# Reshaping a nanobody's interface with an ArsR family regulator

The target, an ArsR family transcriptional regulator from Bacillota: MASDIWVMQAEIFKAVGHPTRVRIVESLRDGERCVCEIMAELELEQSNVSQHLAVLKKAGILGSRKDGMKMMYWVRQDAAFRMLDHAREILLQQAHERLELLNQ

The starting nanobody: QVQLQESGGGLVQAGGSLRLSCAASGSSVSKNPVTWYRQAPGKQREWVATMLSFGKILYASSVEGRFTLSRDNAKNTVYLQMNSLKPEDTAVYYCNLMRGWRQYWGQGTQVTVSS

Structure prediction before any mutation:
């Protein structure tokens, strides 16, 4: 059933379409991190971070593994970073256009 | 880690040309925006041009038509071709690579344009 492909693609965008989840994915560019490291960087409570990690994992963006008493997370596909990079490119172009308008 | 090395600066007479190079290691110029800035003594750092990772090039109005960005992905290097140079182009030119929202800077290369 190929009829769900639009839904499946939209679910990927929904999974990353939250400020906290963008920050989580960005924090993982240099490799896997434990929940404690993510919490410290984002300055958020464990329950909040865990909810967002669960959303990203359910969508297949993150992998997880147990390392002793820690849960480690990483981004499964480089493509997730490319999604964020494309959004950055849009923002950079918009900023440039705004500056050109102000200079007229 | 990410490192950038600028080269190609020097002394040139007004109306002349120079090509600056920014060689990157630890990150790809094909996947990340690379920007040239310049800073003259006693002045604020000024944006010059950006090569966006998907190929679009943005120029400051002060250099558009005179400066051209290009890149060589195999050498992981971005070039700034500077033509019709003016004394006001005299500055230290810095290369910047943006990975995510983190910025990495080179050491700079001096460009001096004499009249």
């Amino acid at each position: 059933m190929a009829s769900d492909i639009w839904v499946m693609q939209a679910e990927i965008f929904k999974a990353v379409g939250h400020p906290t989840r963008v920050r989580i994915v960005e924090s993982l560019r240099d490799g896997e991190r434990c929940v404690c490291e993510i919490m410290a960087e984002l300055e958020l409570e464990q329950s909040n971070v865990s909810q967002h990690l669960a959303v990203l994992k359910k969508a297949g963006i993150l992998g997880s593994r147990k390392d002793g008493m820690k849960m480690m997370y990483w981004v499964r596909q480089d493509a997730a970073f490319r999604m964020l990079d494309h959004a950055r490119e849009i923002l950079l172009q918009q900023a440039h256009e705004r500056l050109e308008l102000l200079n007229q | 880690q990410v490192q950038l090395q600028e080269s190609g600066g020097g002394l040139v007479q007004a109306g002349g040309s120079l090509r600056l190079s920014c060689a990157a290691s630890g990150s790809s110029v094909s996947k990340n925006p690379v920007t040239w800035y310049r800073q003259a003594p006693g002045k604020q750092r000024e944006w010059v041009a950006t090569m966006l990772s998907f190929g679009k090039i943005l120029y400051a109005s002060s250099v558009e038509g005179r400066f051209t960005l290009s890149r060589d992905n195999a050498k992981n290097t971005v070039y700034l071709q500077m033509n019709s140079l003016k004394p006001e182009d005299t500055a230290v030119y810095y290369c910047n690579l943006m990975r995510g929202w983190r910025q990495y800077w080179g050491q700079g290369t001096q460009v001096t344009v004499s009249s």

The site is mostly a helical stretch of the target, running from charged D85, R88 and E89 past greasy L91 and L92 to H96, plus D30 in a loop. Residues are numbered sequentially along each chain, not by an antibody scheme. Every structure and outcome here is computed, and none is measured in a lab.

## CDR1 and CDR2 along the helix

What does L to N at position 52 do, where the binder's CDR2 leucine rests against target E89, L92 and Q93? It is predicted to weaken binding sharply. The variant has no reliable pose, probably because a polar amide is a poor partner for L92.

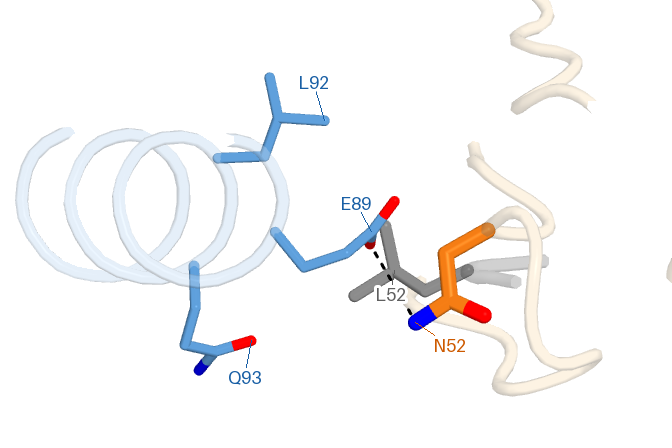
L to N at position 52 near E89, L92 and Q93, with the old side chain gray, the new one orange and target residues blue. Throughout, dashed lines are the polar contacts of just the one model drawn; some don't hold up in repeat predictions, and the text doesn't count them.

How about F to Q at position 54, Y to K at 59 and G to L at 100? The phenylalanine lies against target D85, H86 and E89, the tyrosine grazes H96, and the CDR3 glycine makes a backbone hydrogen bond to R88. The calculation disfavors the trio. No dependable pose emerges, and no single swap can be blamed.

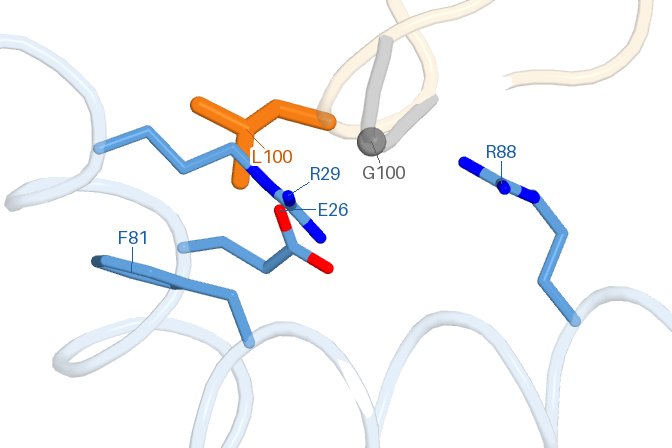
G to L at position 100, overlaid on the earlier pose, with target E26, R29, F81 and R88.

What comes of K to Y at position 31, a CDR1 lysine that only brushes target D85 and R88? This variant is expected to be a stronger binder and becomes the running best. Y31 packs against target R82 and forms a backbone hydrogen bond with R88, which binder S53 now also bonds to. An aromatic ring likely suits this arginine-rich patch better than another positive charge.

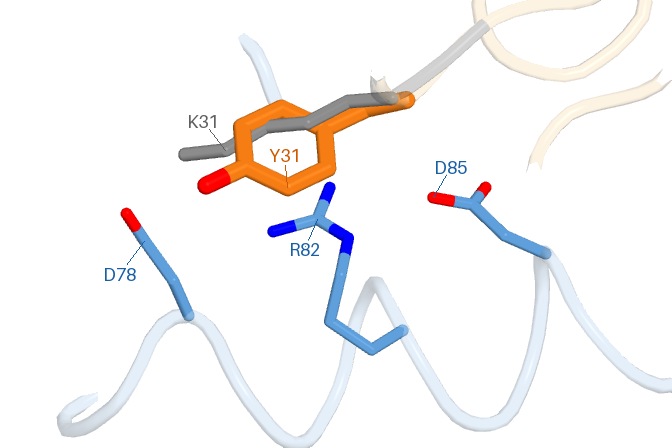
K to Y at position 31, with target D78, R82 and D85.

Next door to F54, what about S to L at position 53, whose serine hydrogen-bonds to target R88 and E89? Predicted binding holds about level, and the serine stays. The leucine packs on target D85 and E89, and binder M98 gains a backbone bond to R88. But the serine's bonds go, as does F54's packing on E89, so gains and losses may cancel.

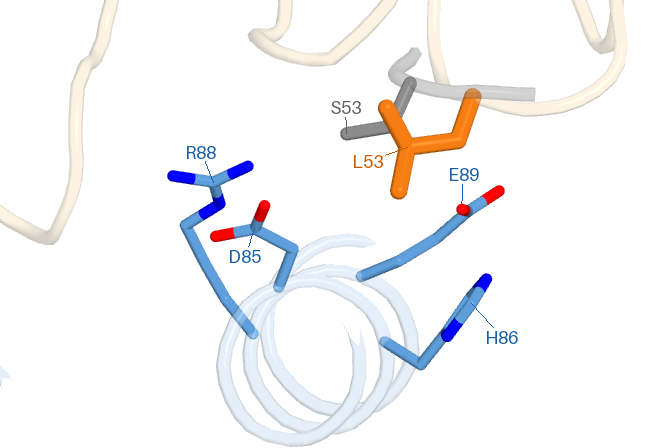
S to L at position 53, with target D85, H86, R88 and E89.

## The loops around target R88 and L92

Does M to L at position 98 matter, given that this CDR3 methionine leans on target R88 and L92? The calculation has no real preference, so the running best keeps methionine. Leucine packs on R88 and adds a backbone hydrogen bond to it, perhaps making up for losing touch with L92.

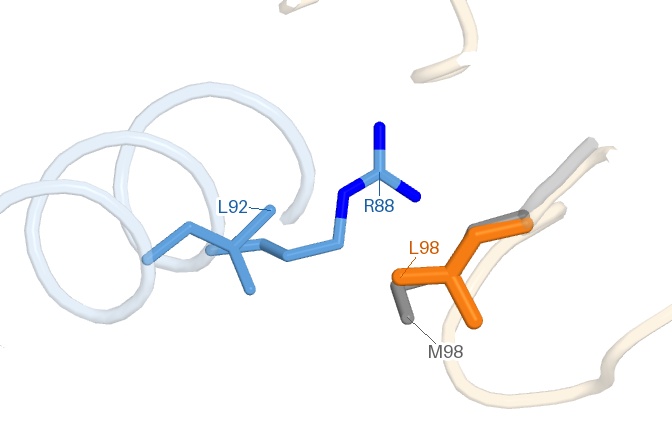
M to L at position 98, with target R88 and L92.

What happens with Y to W at position 31, L to T at 52 and F to Y at 54? The old residues meet target R82 and R88, the E89 to Q93 stretch, and H86 and E89, respectively. The set is predicted to destabilize the complex severely, leaving no trustworthy pose. Losing L52 is a plausible cause, given the asparagine result, though the other swaps may contribute.

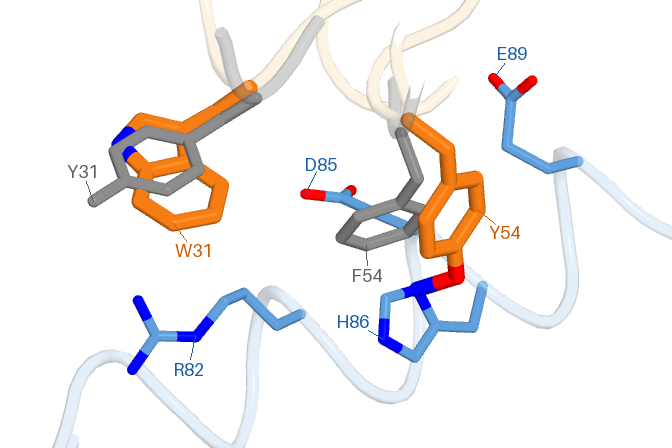
F to Y at position 54 and Y to W at 31, with target R82, D85, H86 and E89.

And Y to W at position 31 alongside Y to H at 59 and G to R at 100? Y31 sits on target R82, Y31 and G100 both bond to target R88, and Y59 has no lasting contact. A much weaker binder is expected, and its placement is uncertain. Arginine would put bulk and like charge beside R88, but its effect cannot be separated from the others.

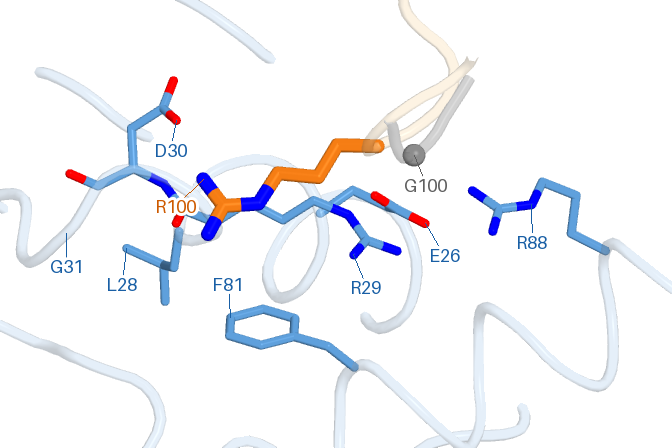
G to R at position 100, overlaid on the earlier pose, with target E26, L28, R29, D30, G31, F81 and R88.

How do N to L at position 32, F to N at 54 and K to M at 56 fare? The asparagine skims target R88, the phenylalanine covers H86 and E89, and the lysine lies on Q93. They are strongly disfavored by the calculation. With no settled pose, there are no contacts to say why.

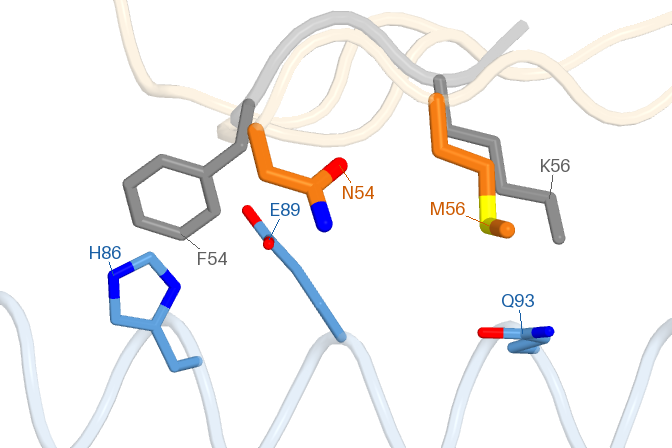
F to N at position 54 and K to M at 56, with target H86, E89 and Q93.

What of P to E at position 33, where the CDR1 proline nestles against target R88 and L92? Binding is predicted to weaken greatly, and no clear pose remains. Glutamate might seem a natural match for arginine, but it likely puts a charge against L92 and gives up the proline's compact, rigid fit.

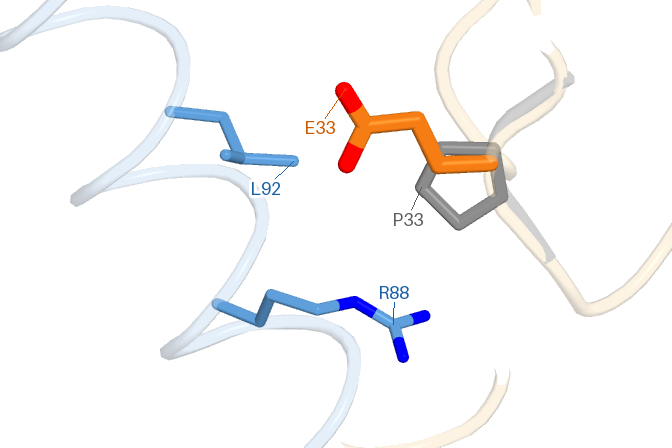
P to E at position 33, overlaid on the earlier pose, with target R88 and L92.

## From target H96 back to R88

What follows from T to E at position 50, L to Y at 58 and M to L at 98? The CDR2 threonine has no regular partner, the leucine touches target H96, and the methionine contacts R88 and L92. Together the swaps are predicted to stabilize the complex, and all enter the running best.

E50 hydrogen-bonds to target H96, Y58 packs on it, and L98 again packs on and bonds to R88. Since L98 alone was neutral, the gain probably comes from offering the histidine an acceptor, a ring, or both.

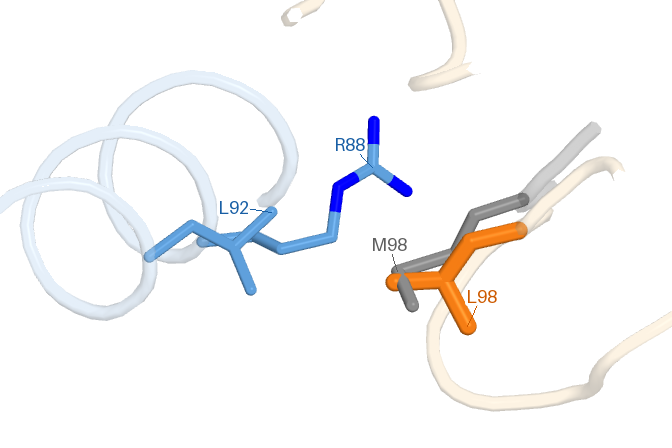
M to L at position 98, with target R88 and L92.

Now, what about L to Y at position 52, S to E at 53 and W to Q at 101? L52 lies on target E89, L92 and Q93, S53 bonds to R88 and E89, and CDR3's W101 covers R88 and L91. This variant is expected to be a far weaker binder and has no convincing pose. It may suffer from crowding at 52, an acid facing E89, or the lost tryptophan surface.

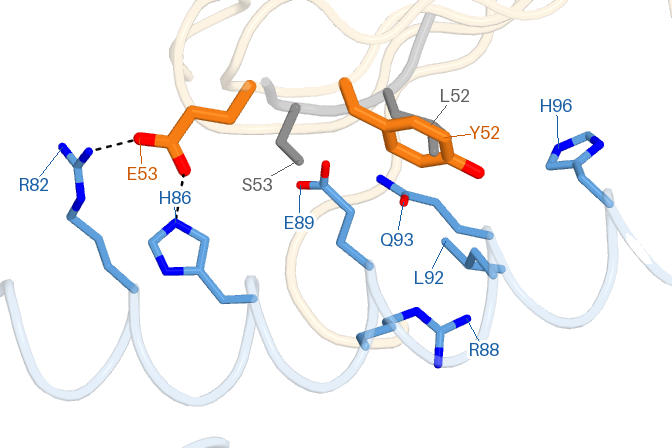
L to Y at position 52 and S to E at 53, with target R82, H86, R88, E89, L92, Q93 and H96.

What does G to H at position 100 do by itself, at the glycine whose backbone bonds to target R88? The calculation disfavors it heavily. The nanobody adopts a different pose, with its H100 against target E97 and E100. The original arrangement probably lacks room for a side chain here, which would also fit the leucine and arginine variants.

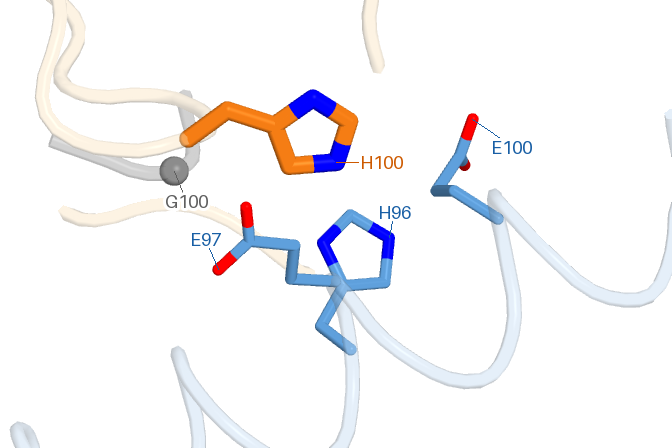
G to H at position 100, with the binders superimposed near target H96, E97 and E100.

How does the interface take L to A at position 52, F to L at 54 and L to F at 98? L52 contacts target E89, L92 and Q93, F54 engages H86 and E89, and L98 holds R88. A large destabilization is predicted, with no credible pose. All the new side chains are nonpolar, which suggests that shape matters as well as greasiness.

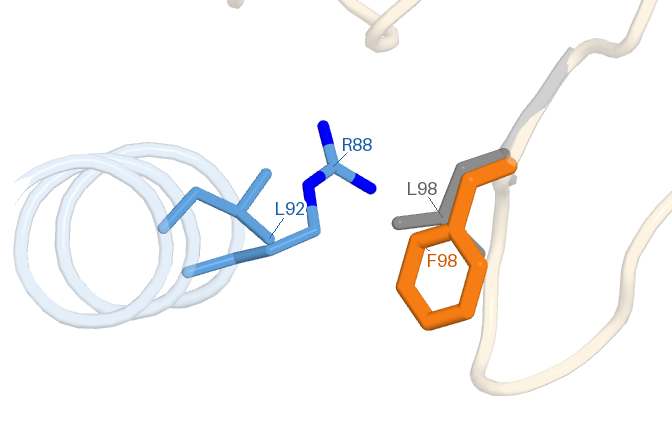
L to F at position 98, overlaid on the earlier pose, with target R88 and L92.

Does N to P at position 32 register, when that CDR1 asparagine hardly reaches target R88? It is predicted to weaken binding. Proline makes just as little contact, but binder L98 loses its backbone bond to R88. Stiffening CDR1 may nudge the neighboring loop out of place.

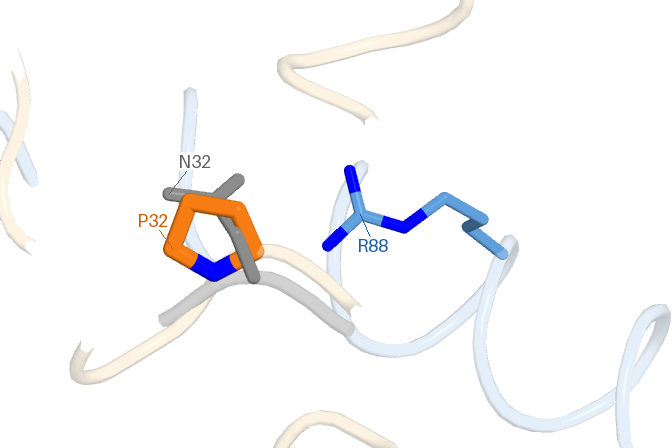
N to P at position 32, with target R88.

## The CDR2 tip at target E89, with CDR3

What results from S to R at position 53, F to Y at 54 and G to N at 100? The serine bonds to target R88 and E89, the phenylalanine meets H86 and E89, and the glycine bonds to R88. The variant is expected to bind much more weakly, and its pose is unresolved. Losing G100 could be enough, though arginine near R88 might also be repelled.

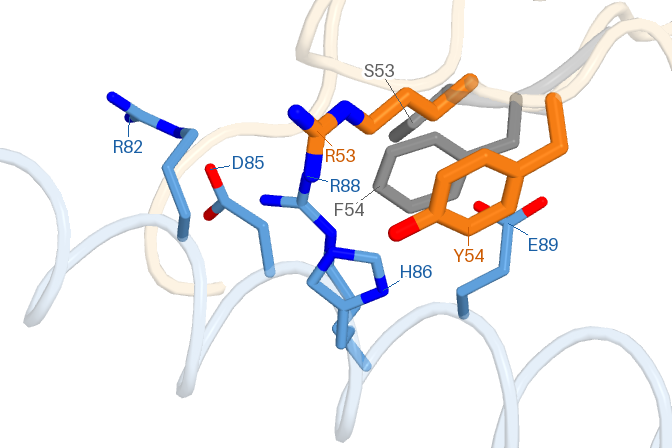
S to R at position 53 and F to Y at 54, overlaid on the earlier pose, with target R82, D85, H86, R88 and E89.

And S to L at position 53 with F to T at 54 and Q to E at 103? S53 bonds to target R88 and E89, F54 packs on H86 and E89 with a backbone bond to the latter, and CDR3's Q103 has no consistent contact. The calculation favors this combination, making it the running best.

L53 packs across target D85, H86 and E89, while T54 packs on E89 and adds a side-chain hydrogen bond. Both make backbone bonds to E89, and binder E103 stays off the target. Leucine alone was neutral earlier, so it may need a smaller neighbor, although no variant isolates T54 or E103.

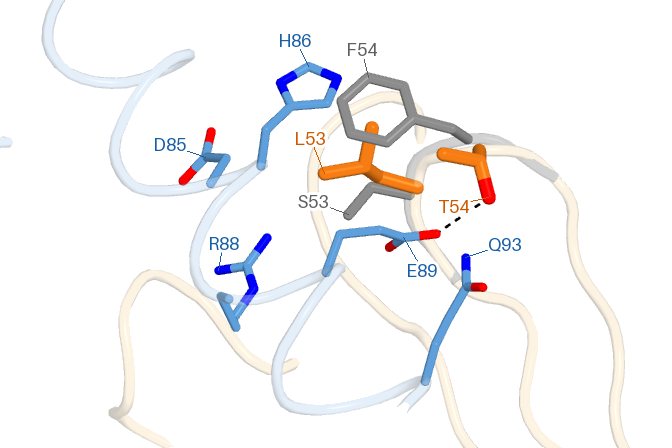
S to L at position 53 and F to T at 54, with target D85, H86, R88, E89 and Q93.

## What this target wants

That last variant is the best overall, with a confidently modelled interface and much stronger predicted binding than the start. It carries Y31, E50, L53, T54, Y58, L98 and E103.

Its sequence: QVQLQESGGGLVQAGGSLRLSCAASGSSVSYNPVTWYRQAPGKQREWVAEMLLTGKIYYASSVEGRFTLSRDNAKNTVYLQMNSLKPEDTAVYYCNLLRGWREYWGQGTQVTVSS

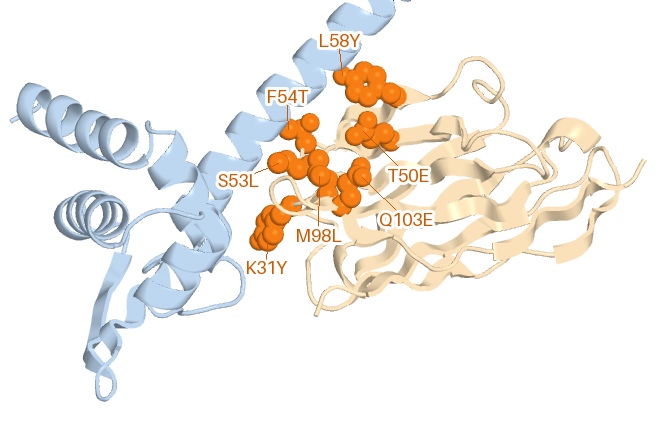
The final complex, with the target pale blue, the binder pale orange and side chains that differ from the start as orange spheres.

The predictions favor a binder that surrounds target R88 with backbone hydrogen bonds from Y31, L98 and G100, and covers the L91 and L92 patch with nonpolar P33, L52 and W101. Tyrosine at 31 suits target R82. At target H86 and E89, the favored design pairs leucine at 53 with a small hydroxyl side chain at 54. Target H96 gets an acceptor, E50, and the rings of W47 and Y58, while binder R99 forms a salt bridge with target D30.

The clearest things to avoid, each disfavored on its own, are polar asparagine at 52, charged glutamate at 33, bulky histidine at 100 and proline at 32. Every variant that replaces L52 or G100 is predicted to bind more weakly, so the calculations favor keeping both.